# Mutations in a minibinder against a bacterial CRM domain-containing protein

The target is a bacterial CRM domain-containing protein.

Target sequence: MLVYEGYELINSKQRSKLRSFAHHIKPSIYIGKSGLTDGVYSSISESLDSQELIKVKFNENKDLKKKLISDSELKLSATVVGSIGNTVIIYKPNEDLVQRKYKI

Starting binder sequence: SLAEETFQISTRNLIRTQRKLALVNAALRRVRSPPSRRELRYLRRMVRKQLRQRQRFHRRALRKYRASLAAEAAAQ

Here is the predicted structure of the unmutated complex.
Amino acid sequence: MLVYEGYELINSKQRSKLRSFAHHIKPSIYIGKSGLTDGVYSSISESLDSQELIKVKFNENKDLKKKLISDSELKLSATVVGSIGNTVIIYKPNEDLVQRKYKI
Amino acid sequence: SLAEETFQISTRNLIRTQRKLALVNAALRRVRSPPSRRELRYLRRMVRKQLRQRQRFHRRALRKYRASLAAEAAAQ
């Protein structure tokens, strides 16, 4: 398995702060029966680029949830900051510090 | 300064994306299974797209950093 080390370290305090922000966010993307298609990954990537912090919700398919968690770094260049029930919380900060939406 | 910090982040991200592409290419030389090769080719396409985006941002960040240094020198 290819493992790409995170390019920007997010410590436990920062992860907790992001999870706190996420409590008030509605899911941006819902994963249906078709699963994690190329189109779904493109949609997740676009949502991360625009919102930085998103929730992805699955309809009772824990294998797809595990796949997204394992693929986030490789396919999305993003960090999983929480996984509760059928929801995964994913964070990708804007490279431009001025445009970042979350101060952590 | 903000311009310097942004440039440093953009440089680290660019280097890490280049390394990720190298790892994917190395895996493609080793892995023989057609389904696994198909997944790696898709990953390579995604990483190449990321690399182009990071190259563009890095060039912009470098220009801004150089401009900030020139402005500081002119104010001396």
């Amino acid at each position: 398995m290819l493992v790409y080390e995170g390019y920007e370290l997010i410590n436990s305090k920062q992860r907790s702060k992001l999870r706190s922000f996420a409590h008030h966010i509605k899911p941006s993307i819902y994963i249906g029966k078709s699963g994690l298609t190329d189109g779904v990954y493109s949609s997740i990537s676009e949502s991360l680029d625009s919102q930085e912090l998103i929730k992805v919700k699955f309809n009772e398919n824990k294998d797809l949830k595990k796949k997204l968690i394992s693929d986030s770094e490789l396919k999305l260049s993003a960090t999983v900051v929480g996984s509760i029930g059928n929801t995964v919380i994913i964070y990708k900060p804007n490279e431009d510090l001025v445009q970042r939406k979350y101060k952590i | 300064s903000l311009a310097e910090e942004t440039f440093q982040i953009s440089t680290r991200n660019l280097i890490r994306t280049q390394r990720k592409l190298a790892l994917v290419n190395a895996a493609l030389r080793r892995v023989r299974s057609p389904p696994s090769r198909r997944e790696l080719r898709y990953l390579r396409r995604m990483v190449r797209k990321q690399l182009r985006q990071r190259q563009r941002f890095h060039r912009r960040a470098l220009r801004k950093y150089r401009a900030s240094l020139a402005a500081e020198a002119a104010a001396q």

All structures and binding effects described here are computed predictions, not measurements.

## Round 1: E5W

Tryptophan replaces Glu5 in the binder's first helix. The starting design, the first incumbent, has no reliable placement on the target, so its residues have no assignable partners. The variant is predicted to bind worse. It too lacks a dependable placement, leaving no contacts to explain the result.

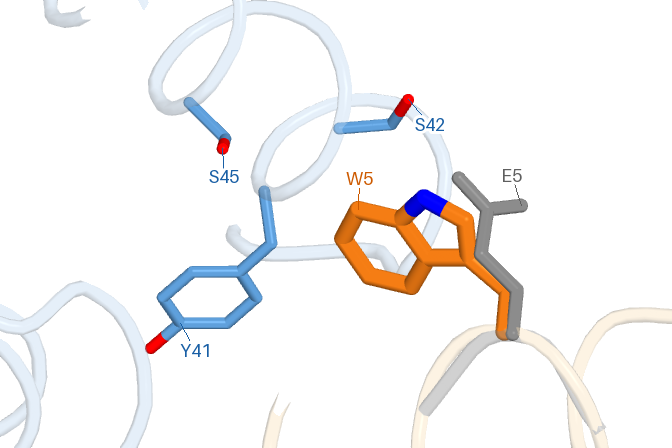
E5W near target Tyr41, Ser42 and Ser45 (blue), with the old side chain gray, the new one orange and the old binder overlaid on the new pose. Here and below, any dashes link polar atoms that lie close in one sampled model; a bond that most other predictions lack is treated as absent in the text.

## Round 2: K20W and F57I

Binder Lys20 in the first helix becomes tryptophan, and Phe57 in the second becomes isoleucine. The pair is expected to hurt. The binding mode stays uncertain, and the two effects cannot be separated.

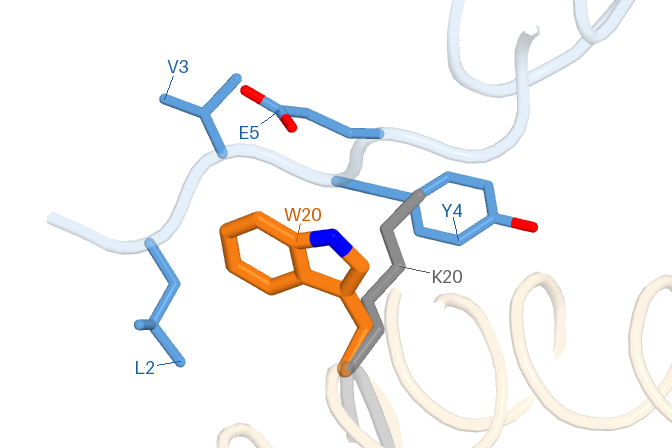
K20W near target Leu2, Val3, Tyr4 and Glu5, with the old binder overlaid on the new pose.

## Round 3: E5S and F57W

Binder Glu5 shrinks to serine while Phe57 grows to tryptophan. The predicted effect is negative. No trustworthy interface emerges to suggest why.

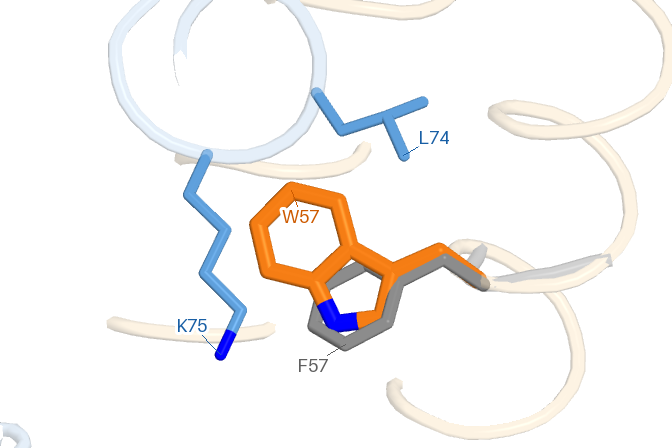
F57W near target Leu74 and Lys75, with the old binder overlaid on the new pose.

## Round 4: R16V and H58F

Two polar binder residues, Arg16 in the first helix and His58 in the second, become hydrophobic. The change is computed to be unfavorable. The added nonpolar surface leaves the docking unresolved.

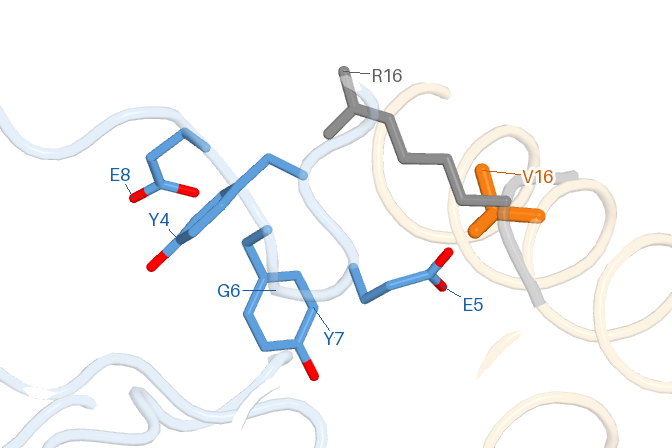
R16V beside target residues Tyr4 through Glu8.

## Round 5: N13Y and K20Y

Tyrosines replace Asn13 and Lys20, two turns apart on the binder's first helix. This variant is predicted to bind worse. Its position is again too uncertain to interpret, and the starting design remains the incumbent.

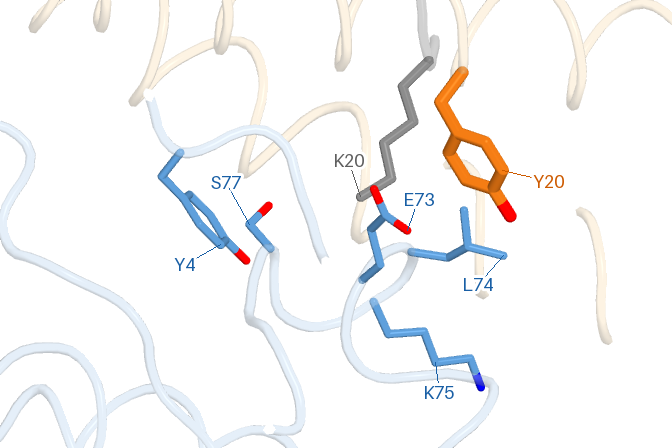
K20Y with target Tyr4, Glu73, Leu74, Lys75 and Ser77.

## Round 6: Y42F

Tyr42, in the binder's second helix, loses its hydroxyl group. The variant is predicted to bind far better and becomes the incumbent.

The binder now adopts a defined position, with Phe42 resting against target Asp38 and Tyr41. A buried hydroxyl is costly unless a hydrogen bond repays the loss of its water. This site plausibly suits an aromatic ring but offers the hydroxyl no good partner.

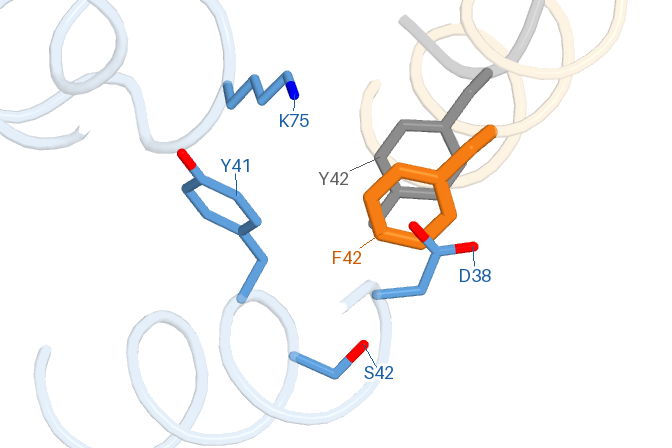
Y42F with target Asp38, Tyr41, Ser42 and Lys75.

## Round 7: E39I and L43M

In the binder's second helix, isoleucine replaces Glu39, which forms a salt bridge with target Lys75. Methionine replaces Leu43, which lies against target Leu74 and Lys75.

The predicted effect is strongly negative, and the binder loses its defined position. The missing charge pair is a likely cause, though a poorer fit of flexible methionine could also contribute.

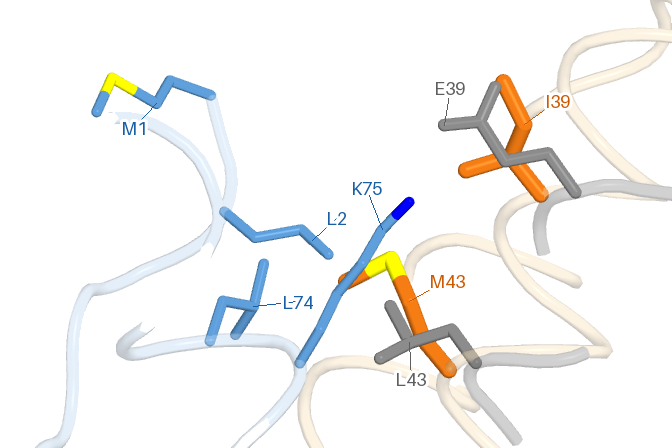
L43M and E39I with target Met1, Leu2, Leu74 and Lys75.

## Round 8: K20G and R54H

Binder Lys20, which touches target Leu74 and hydrogen-bonds to the backbone of Glu73 and Leu74, becomes glycine. Arg54, on the binder's second helix and salt-bridged to target Glu95, becomes histidine.

The pair is expected to hurt badly, and no reliable docking remains. Glycine has no side chain and tends to destabilize helices, while histidine is shorter than arginine and mostly neutral. Either could account for the loss.

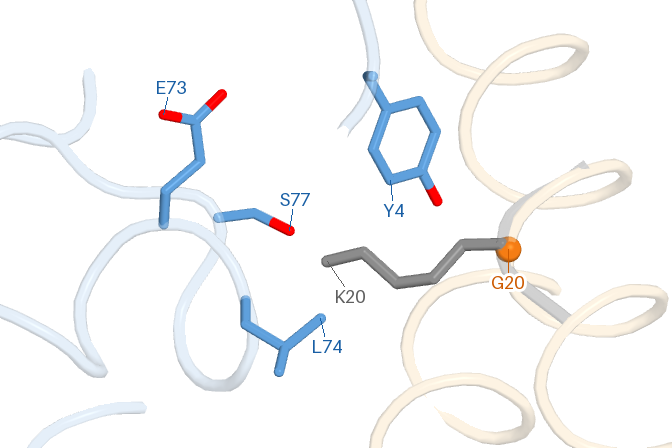
K20G with target Tyr4, Glu73, Leu74 and Ser77, the variant overlaid on the earlier pose.

## Round 9: R19I

Isoleucine replaces Arg19, a first-helix binder residue with no lasting target contact. Predicted binding is essentially unchanged, and the incumbent stays. Isoleucine finds no regular partner either, suggesting that this position lies outside the interface.

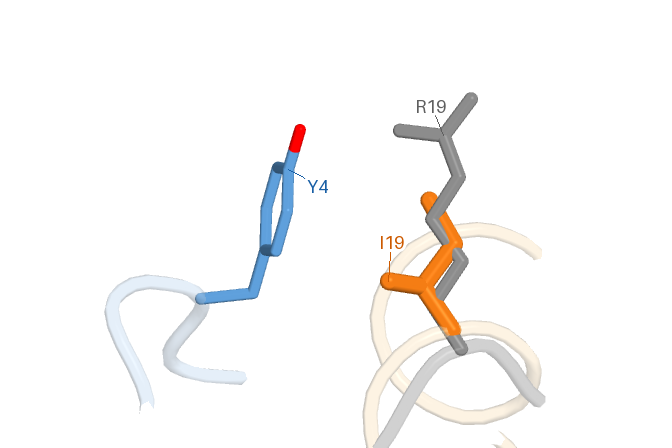
R19I with target Tyr4.

## Round 10: F42Y and R54L

Binder Phe42, seated against target Asp38 and Tyr41, reverts to tyrosine. Binder Arg54, paired with target Glu95, becomes leucine.

The combination is computed to be highly unfavorable, and the placement becomes uncertain again. Round 6 suggests that the restored hydroxyl could suffice, so the cost of losing the salt bridge remains unknown.

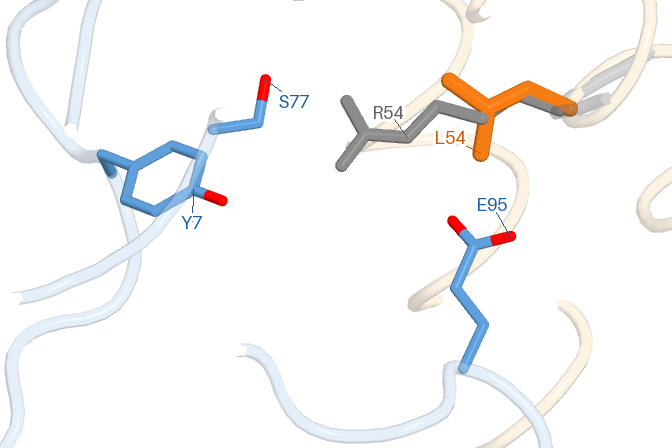
R54L with target Tyr7, Ser77 and Glu95, the variant overlaid on the earlier pose.

## Round 11: R16L and F57N

Leucine replaces binder Arg16, which forms a salt bridge with target Glu73. Asparagine replaces binder Phe57, which leans on target Glu95 and Asp96. The variant is predicted to bind better, and both mutations join Y42F in the incumbent.

Leu16 meets target Tyr7, and Asn57 hydrogen-bonds to target Glu95. Elsewhere, binder Thr6 now touches target Asp96 and bonds to the Leu97 backbone, while binder Ile9 reaches target Glu95. An amide probably suits this acidic loop better than a phenyl ring does, and leucine is a natural partner for tyrosine, but neither mutation can be credited alone.

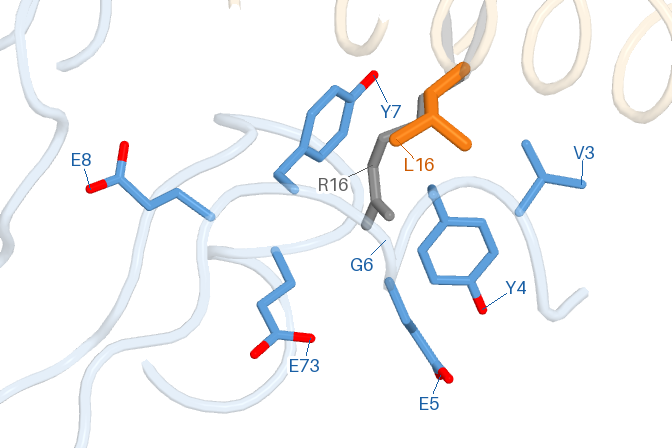
R16L with target residues Val3 through Glu8, and Glu73.

## Round 12: K20A

Alanine replaces binder Lys20, which lies along target Tyr4 and Leu74 and bonds to the backbone of Glu73 and Leu74. The predicted effect is negative.

Ala20 makes no persistent contact. This single mutation isolates the lysine, whose value probably lies in a long nonpolar stem that delivers an amino group to backbone carbonyls near the end of a target helix.

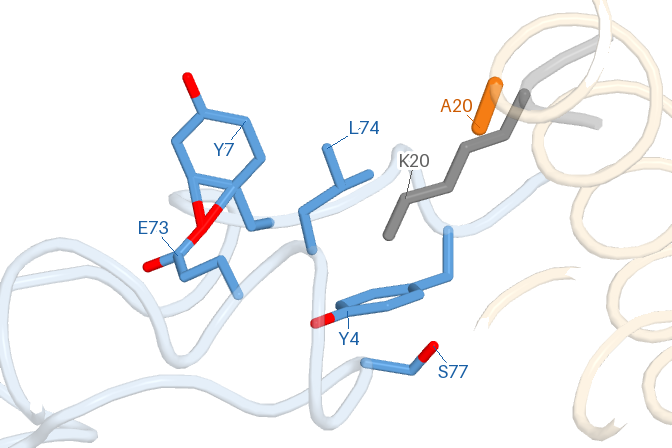
K20A with target Tyr4, Tyr7, Glu73, Leu74 and Ser77.

## Round 13: Q50D

Gln50, in the binder's second helix, hydrogen-bonds to target Ser77 and the Lys75 backbone. Changing it to aspartate is expected to help, and the variant becomes the incumbent.

Asp50 gives up the backbone bond, keeps the one to Ser77 and adds a salt bridge to target Lys92. Binder Lys20 also gains a bond to Ser77. The charge pair and the richer network apparently outweigh the lost bond.

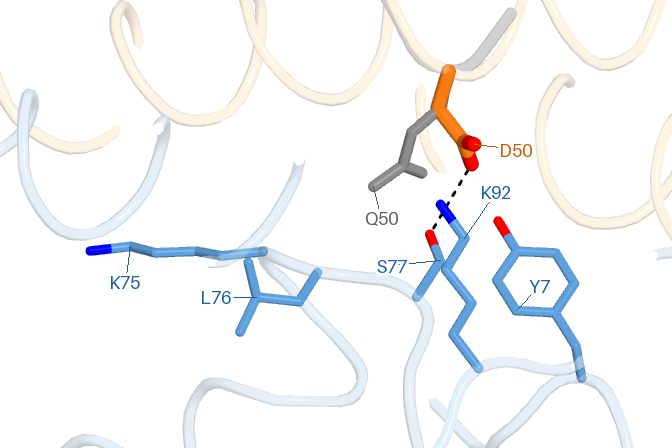
Q50D with target Tyr7, Lys75, Leu76, Ser77 and Lys92.

## Round 14: F42K and L43F

Binder Phe42, against target Asp38 and Tyr41, becomes lysine. Its neighbor Leu43, against target Leu74 and Lys75, becomes phenylalanine. The pair is computed to be unfavorable.

Lys42 forms a salt bridge with Asp38 but loses the ring's packing, while Phe43 keeps leucine's partners. Binder Asp50 also loses its bridge to target Lys92. The new charge pair seems not to repay these losses, though extra bulk at position 43 may share the blame.

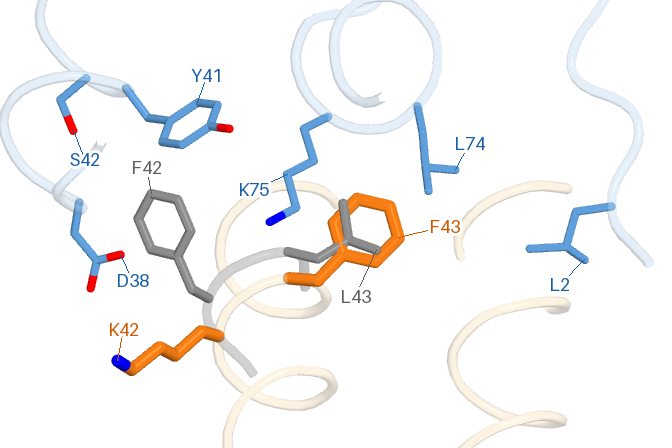
L43F and F42K with target Asp38, Tyr41, Leu74 and Lys75.

## Round 15: K20Y and M46I

Tyrosine replaces binder Lys20, which touches target Tyr4, Tyr7 and Leu74 and bonds to Ser77 and the Glu73 and Leu74 backbone. Isoleucine replaces Met46, which extends from the binder's second helix to target Tyr41 and Lys75. The variant is predicted to bind far worse.

Tyr20 lies against target Leu2, Val3 and Tyr4, retaining only the Leu74 hydrogen bond, and Ile46 misses Tyr41. Binder Asn13, Leu16 and Thr17 all release target Tyr7. New bonds link binder Thr17 and Asp50 to target Tyr4, and binder Arg54 to the target's Gly6 backbone, but the rearranged interface appears a poor substitute. Either mutation could be responsible.

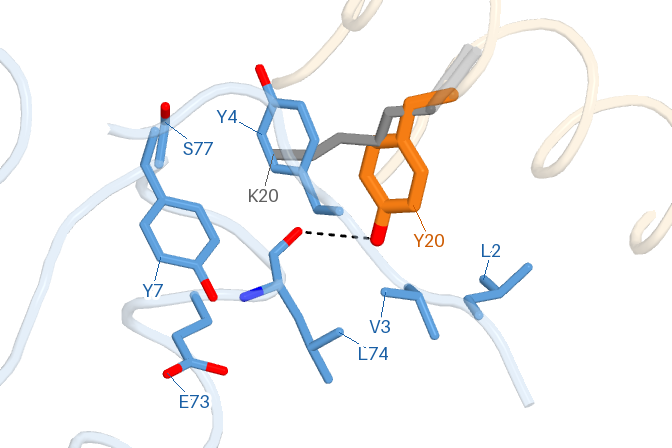
K20Y with target Leu2, Val3, Tyr4, Tyr7, Glu73, Leu74 and Ser77.

## Round 16: L16K

Binder Leu16, in contact with target Tyr7, becomes lysine. The predicted effect is about neutral, so the incumbent keeps leucine.

Lys16 still touches Tyr7 and adds hydrogen bonds to the target backbone at Gly6 and Tyr7. These may only offset the cost of ordering and partly dehydrating a flexible, charged side chain.

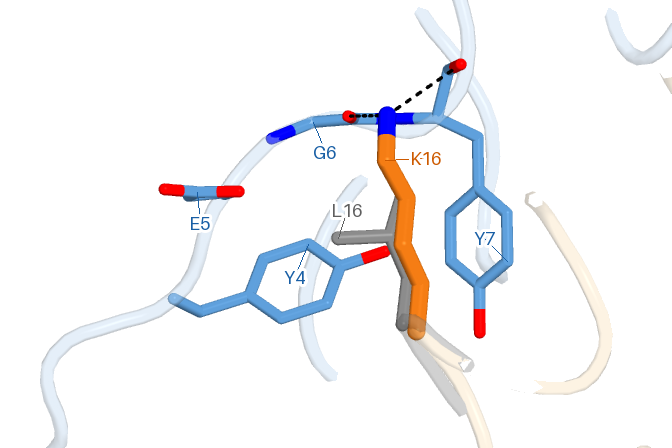
L16K with target Tyr4, Glu5, Gly6 and Tyr7.

## Round 17: R12E

Glutamate replaces Arg12, a first-helix binder residue that only grazes target Tyr7. The charge reversal is expected to hurt.

Glu12 has no consistent partner, and so small a contact change explains little. Longer-range repulsion from acidic target residues is one possibility.

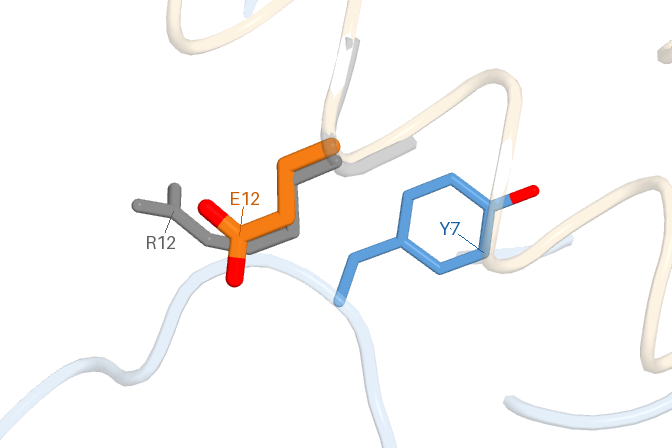
R12E with target Tyr7.

## What the predictions favor

The best design is the incumbent from round 13, carrying R16L, Y42F, Q50D and F57N. It has a confidently modelled interface and is predicted to bind far better than the start.

Final binder sequence: SLAEETFQISTRNLILTQRKLALVNAALRRVRSPPSRRELRFLRRMVRKDLRQRQRNHRRALRKYRASLAAEAAAQ

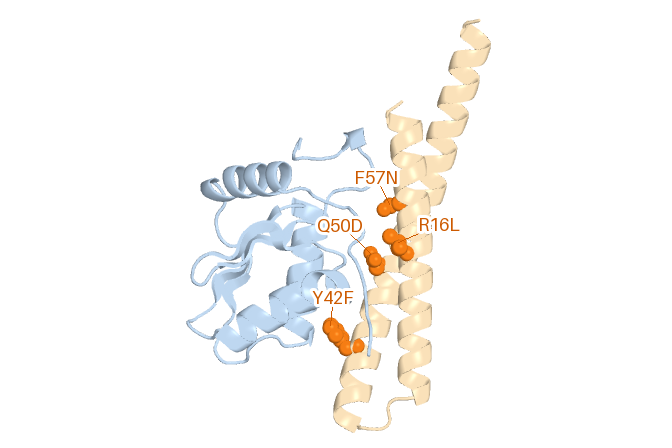
The final complex, with the target pale blue, the binder pale orange and the side chains that differ from the start as orange spheres.

The predictions favor a nonpolar patch on the binder's second helix, where Phe42, Leu43 and Met46 cover target Asp38, Tyr41, Leu74 and Lys75. Phenylalanine at 42 has the strongest support. Complementary charges flank the patch: binder Glu39 pairs with target Lys67 and Lys75, binder Asp50 with target Lys92, and binder Arg54 with target Glu95. Of these three, only Asp50 is tested alone. Farther along, binder Asn57 and Lys64 offer polar partners to target Glu95 and Asp96.

On the first helix, the predictions favor lysine at 20, which combines packing with hydrogen bonds to target Ser77 and the Glu73 and Leu74 backbone. Binder position 16 accepts leucine or lysine against target Tyr7, which binder Asn13 and Thr17 also engage. Binder Leu2, Glu5, Thr6 and Ile9 gather around target Leu97, while position 19 tolerates isoleucine.

The changes to avoid are tyrosine at binder position 42, truncation of Lys20 and glutamate at 12. Paired mutations also argue, less conclusively, against lysine at 42, aromatic residues at 20 and removing the charges at 39 and 54.